Mutating a minibinder against a bacterial diphosphokinase

The target is bacterial 2-amino-4-hydroxy-6-hydroxymethyldihydropteridine diphosphokinase.

Target sequence: MAEILLGLGSNIDREHHLRAGIQALGERFGALQLSPVFESASVGFNGSPFFNLVVCLTTTLGVGELQRVLREVEYAQGRHPEQRKFSPRTLDIDILTYDDRVGIFDGVHLPRAEILENAYVLWPLACLVPNHLHPLAQRSYADLWSHYTGAQKIQRVDVPLFPAPN

Starting binder sequence: SPSLADPAGVERAIKEMRENPDDLRRQFRLMRRYGDKSRITDAAIERIRAGLEEIGQPDNEVRQAVLYLKLLARENQ

Computed backbone of the complex, before any changes:
């Protein structure tokens, strides 16, 4: 069993697509752990603000098989293979880490570079897995977040992505 | 004595990274070791960025290294 950290994002019908994506991941992989949801401005174009979160799950799938399954989940939410760079995104799912792997596995670069760059990745990681070490930096996500000084405008938002059974 | 606060230390770090260009874990250990207790300047970061490009590192690896150096620089304040 490998432990996987995923970055999820949406900037169109954001709550709907995140909830549908989380449901699909739960059906496919079983138990999920979710970070809080964060709202941030689009980077690199004047698109709508994103909702972002991080999800932790476990799987026996290899990196390539995992990536194919995640693309199927994205596709079910209306992601088109020919979407232009910086287009509005119904659902993006990125592999952030696969255990502590470093390098290129089935065309996937691990750990994902955006972990160290973007508050909308790092802050959710620090909330969900504060004591996990970044595979290259060898620092906890809590420690990395406490030293983060990027200027990105970002805030936690209350979005119910799981039904509360009790 | 080697340190990323010092141009000679920067050049030594680049030389050592060139010796094992495909070992990202080693490159990050070198950056941490040379930068752990030093003041890393913007000039040092730019010189390391350029050095990694000269070595032929892929763009995404250069980007990760630069971002890590920026985090180390802030940590050492």

All structures and binding outcomes here are computed predictions, not measurements.

Mutant 1. What's the likely effect of F28D on the starting binder? Result: Likely a large loss in binding. Phe28, in the binder's helix 2, rests against target Leu136, and with aspartate there the binder has no reliable predicted placement. A small, charged side chain is probably a poor partner for that leucine. The starting binder remains the working design.

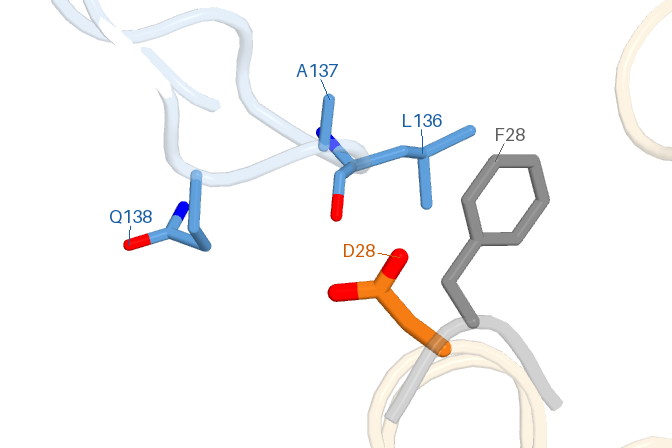
F28D overlaid on the earlier design's pose near target Leu136, Ala137 and Gln138, with the old side chain gray, the new one orange and target residues blue. The close-ups each come from a single predicted structure, whose polar contacts are dashed; only those that persist from model to model count as bonds in the text.

Mutant 2. What does R74N do to the interaction with the target? Result: It is predicted to loosen it. Arg74, in the binder's helix 4, lies against target Thr149. Asparagine has less reach and no charge, but the mutant's position is too uncertain to show whether either matters. Arg74 stays.

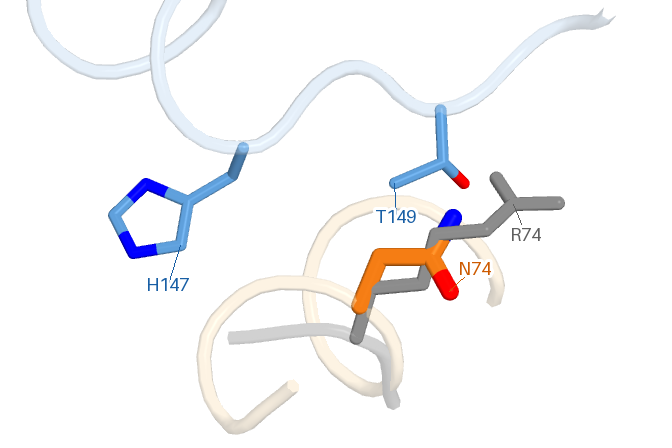
R74N overlaid on the earlier design's pose, beside target His147 and Thr149.

Mutant 3. Suppose L71I were introduced: what would happen to binding? Result: It would likely improve greatly. In helix 4, binder Leu71 touches target Leu116, whereas isoleucine meets target Leu144. Both side chains are hydrophobic and equal in size, so the gain probably comes from shape, as isoleucine branches closer to the backbone. This mutant becomes the working design.

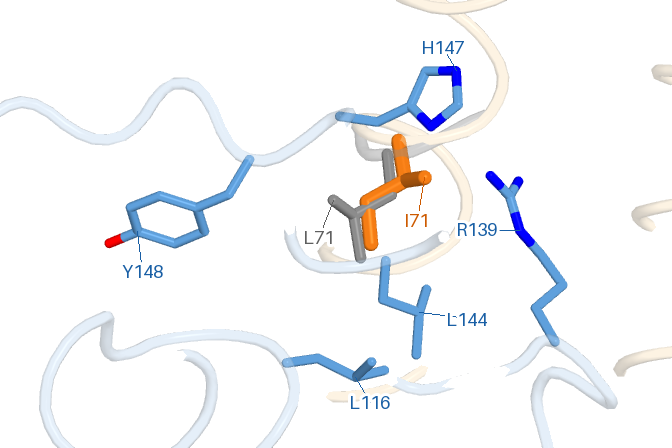
L71I among target Leu116, Arg139, Leu144, His147 and Tyr148.

Mutant 4. If we introduced R74N with Ile71 in place, should we expect improvement? Result: No, expect a steep decline. Here binder Arg74 both touches and hydrogen-bonds to target Thr149, and asparagine keeps only the touch. Elsewhere, binder Glu61 loses its hydrogen bond to target His109, while binder Tyr68 gains one to the backbone of target Ala137. The cost may therefore extend beyond the mutated site. The working design is unchanged.

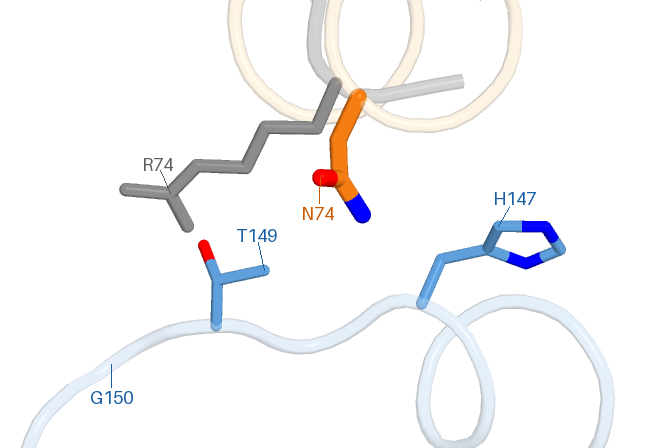
R74N beside target His147, Thr149 and Gly150.

Mutant 5. Is N60D harmful or helpful to the complex? Result: Very harmful, by prediction. Binder Asn60, in helix 4, sits against target His109, but aspartate only grazes that residue and target Ala113. The hydrogen bond from binder Glu61 to target His109 disappears again. A second negative charge next to Glu61 may unsettle this end of the helix. The mutant is set aside.

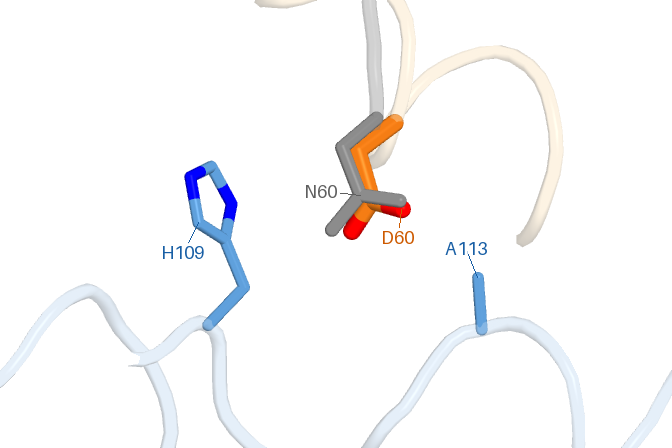
N60D with target His109 and Ala113.

Mutant 6. What's the likely effect of F28S? Result: Likely a large loss in binding. Serine removes the binder ring that lies against target Leu136, and no dependable bound arrangement emerges. Since serine is neutral, charge alone is unlikely to explain the earlier aspartate result. Phe28 stays.

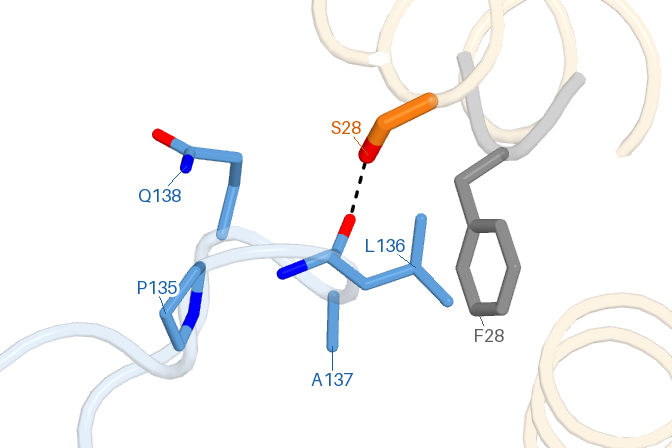
F28S near target Pro135, Leu136, Ala137 and Gln138.

Mutant 7. What does N60D+E61F+R74N do to the interaction? Result: It is predicted to tighten it greatly. Binder position 61, in helix 4, trades glutamate's hydrogen bond to target His109 for a phenylalanine ring against target Leu136. Binder Asp60 keeps contact with target His109, and binder Asn74 hydrogen-bonds to target Thr149. In helix 2, binder Arg25 gains a salt bridge to target Asp100 and binder Phe28 reaches target Ala137, though binder Arg32 nears the like-charged target Arg139. N60D and R74N each hurt alone, which suggests the new hydrophobic contact matters, but this mutant cannot separate the three. All enter the working design.

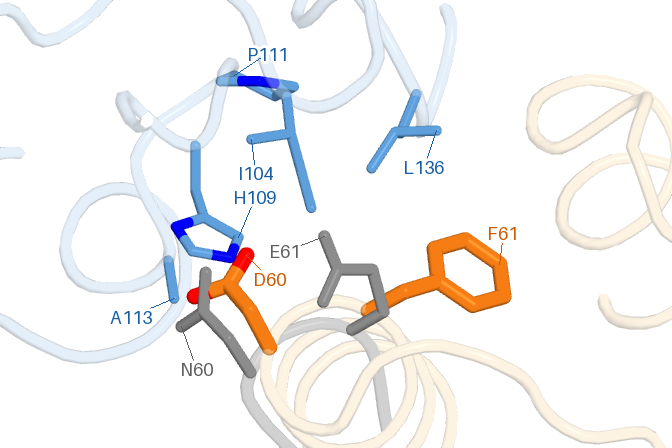
N60D+E61F with target Ile104, His109, Pro111, Ala113 and Leu136.

Mutant 8. Suppose F28I were introduced: what would happen to binding? Result: It would probably weaken sharply. Binder Phe28 now covers target Leu136 and Ala137, and the isoleucine mutant cannot be placed with any certainty. Being hydrophobic is apparently not enough here, and the ring's reach or flat shape may count. The working design keeps Phe28.

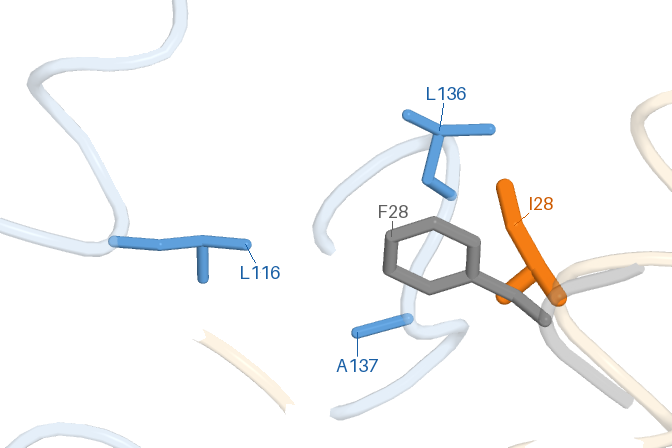
F28I overlaid on the earlier design's pose, near target Leu116, Leu136 and Ala137.

Mutant 9. If we introduced F28T, should we expect the binder to improve? Result: No, expect a decline. Threonine still touches target Leu136 and hydrogen-bonds to its backbone, perhaps softening the loss, but gives up target Ala137. Binder Tyr68 and Ile71 also lose contact with target Arg139 and Leu116 respectively, and binder Asn74 loses its hydrogen bond to target Thr149. The ring may help seat the whole interface, and it stays.

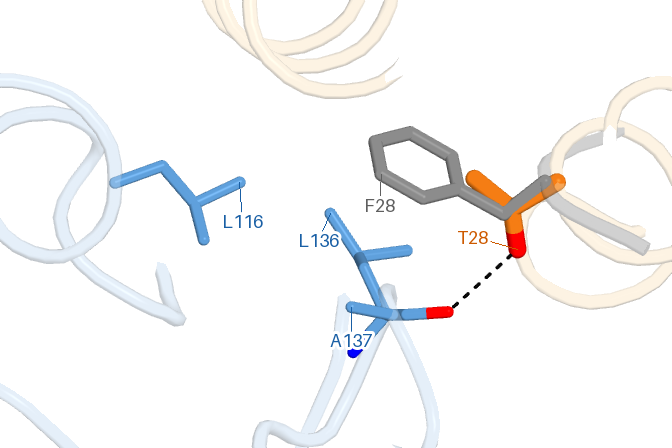
F28T with target Leu116, Leu136 and Ala137.

Mutant 10. Is R29L+D60T+Y68Q harmful or helpful to the complex? Result: Very harmful to predicted binding. Binder position 29, in helix 2, makes no lasting target contact before or after, and binder Thr60 adds a hydrogen bond to target His109. In helix 4, binder Tyr68 lies against target Ala137 and Arg139, whereas glutamine only brushes Ala137. Among other shifts, binder Arg25 loses its hydrogen bond to the backbone of target Pro135. Losing the tyrosine ring is a plausible cause, but it is not tested alone. None of the three is kept.

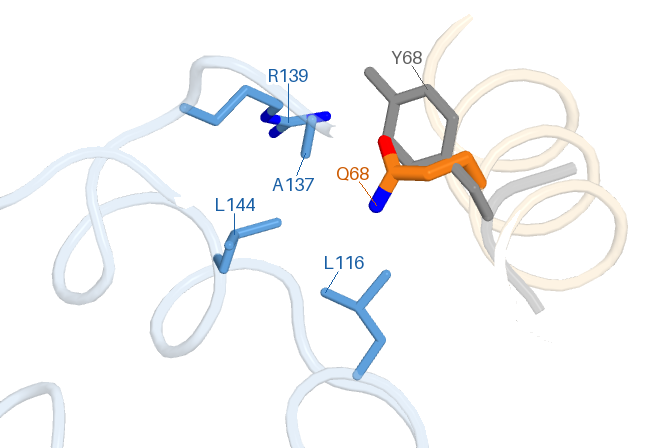
Y68Q among target Leu116, Ala137, Arg139 and Leu144.

Mutant 11. What's the likely effect of L67A? Result: Likely a gain in binding. At this helix 4 position, alanine touches target Leu116 and Glu117, as leucine does. Binder Arg63, Gln64 and Tyr68 gain close contacts with target Glu117, Pro111 and Leu144 respectively, although binder Asn74 loses its hydrogen bond to target Thr149. The smaller side chain may let the helix settle closer. L67A joins the working design.

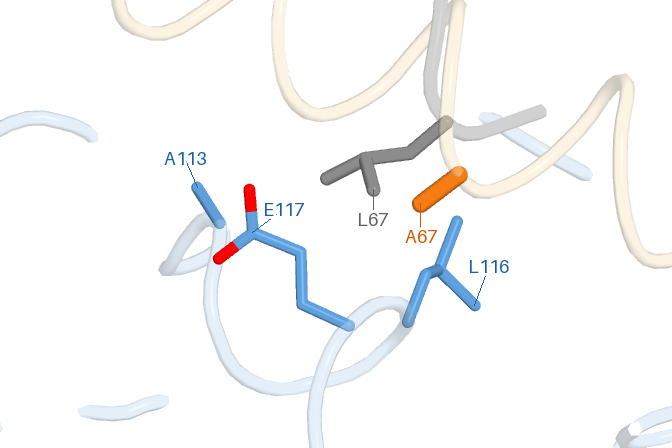
L67A facing target Ala113, Leu116 and Glu117.

Mutant 12. What does R63P+A67V+N74D do to the interaction? Result: It is predicted to loosen it greatly. Binder Arg63 forms salt bridges with target Glu114 and Glu117, while proline scarcely reaches Glu117 and can disrupt a helix. Binder Val67 keeps alanine's partners, and binder Asp74, like asparagine, hydrogen-bonds to target His147 and touches target Thr149. Binder Gln64 also loses its hold on target Pro111. Proline is the natural suspect, but the other mutations may contribute. The working design stands.

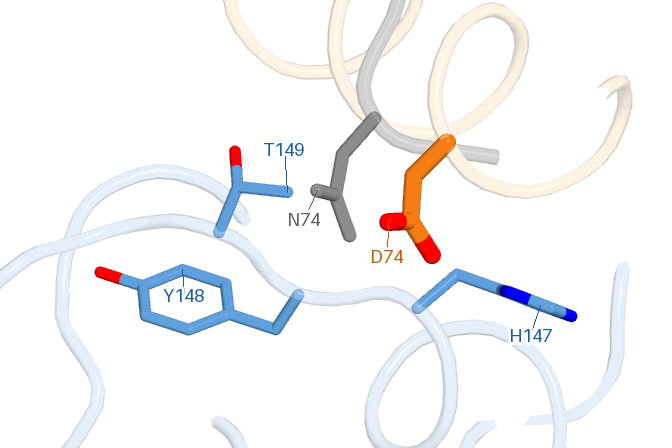
N74D beside target His147, Tyr148 and Thr149.

Mutant 13. Suppose Q64S were introduced: what would happen to binding? Result: Probably little change at all. Binder Gln64, in helix 4, hydrogen-bonds to the backbone of target Pro111 and nestles against target Pro111, Ala113 and Leu136. Serine only skims this patch, so the contacts do not explain why predicted binding holds. Gln64 is retained.

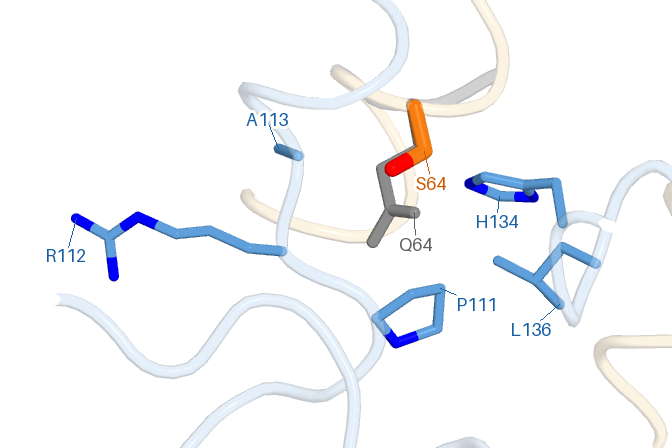
Q64S near target Pro111, Arg112, Ala113, His134 and Leu136.

Mutant 14. If we introduced R25W+Q64H+I71M, should we expect improvement? Result: No, expect a steep decline. Binder Arg25 hydrogen-bonds to the backbones of target Asp100 and Pro135, binder Gln64 to that of target Pro111, and binder Ile71 fits against target Leu116, Leu144 and His147. Tryptophan and histidine bring rigid rings, and methionine removes a branch. With no trustworthy placement for the mutant, the loss cannot be traced to any one of them. None is carried forward.

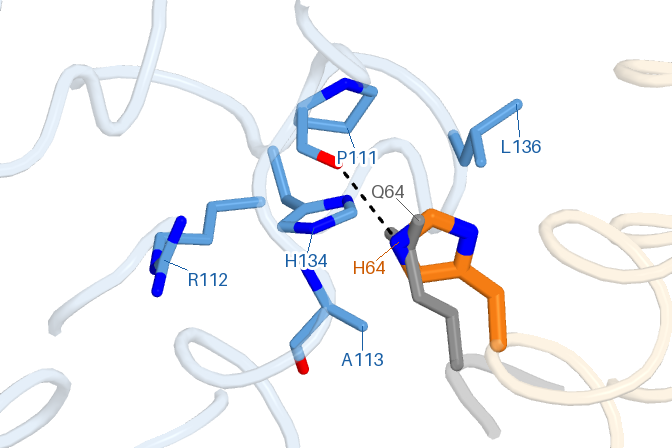
Q64H near target Pro111, Arg112, Ala113, His134 and Leu136.

Mutant 15. Is L24Y harmful or helpful to the complex? Result: Neither; the prediction is roughly neutral. Binder Leu24, in helix 2, leans on target Val102, and tyrosine does the same, suggesting room for a larger side chain. Binder Glu75 comes near the like-charged target Asp143 without an evident net cost. Leu24 stays.

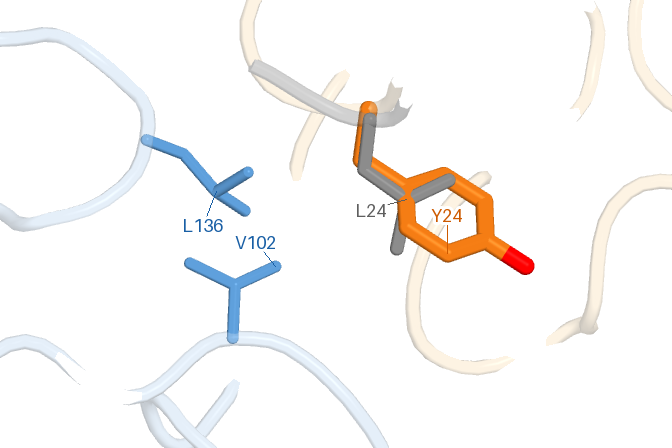
L24Y with target Val102 and Leu136.

Mutant 16. What's the likely effect of F61E? Result: Likely a large loss in binding. Binder Phe61 rests on target Leu136, while the restored glutamate finds no consistent partner. Binder Gln64 and Tyr68 also lose contact with target Leu136 and Arg139 respectively. This single reversal isolates Phe61 as important in this design, probably because its nonpolar ring suits the leucine. Phe61 is kept.

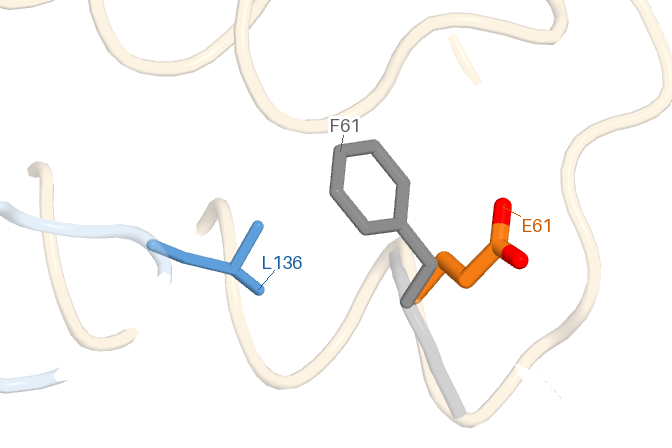
F61E beside target Leu136.

The best design overall is mutant 11, which carries N60D+E61F+L67A+L71I+R74N. It is predicted to bind far better than the starting binder, and its interface is modelled with confidence.

Final binder sequence: SPSLADPAGVERAIKEMRENPDDLRRQFRLMRRYGDKSRITDAAIERIRAGLEEIGQPDDFVRQAVAYLKILANENQ

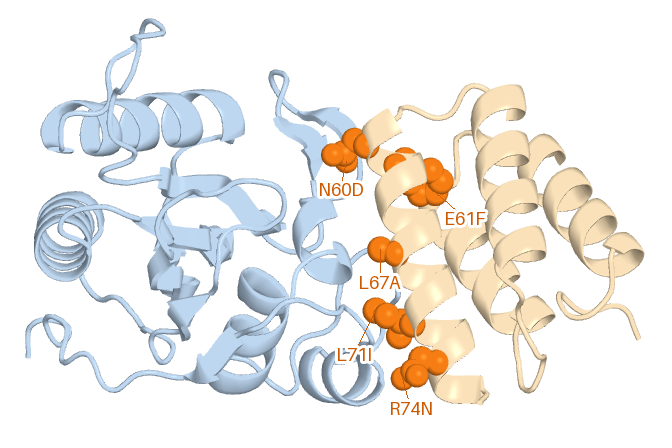
The whole final complex, with the target pale blue, the binder pale orange and side chains that differ from the start as orange spheres.

What does this target want from a binder? The predictions favor aromatic rings against target Leu136, supplied by binder Phe28 and Phe61. Along helix 4, they favor shape over bulk: isoleucine at binder position 71, against target Leu116, Leu144 and His147, and alanine at binder position 67, facing target Leu116 and Glu117.

Around that core, the favored design has binder Arg25 bonded to the target backbone, binder Arg63 paired with target Glu114 and Glu117, and binder Tyr68 and Glu75 engaging target Arg139, though none is tested by a single mutation. Binder positions 24 and 64 look more forgiving, accepting tyrosine and serine respectively.

The predictions argue against replacing binder Phe28, even with hydrophobic isoleucine, and against returning binder Phe61 to glutamate. Proline within helix 4 is a likely risk, though not an isolated one. N60D and R74N are each disfavored alone, and enter an improved design only together with E61F.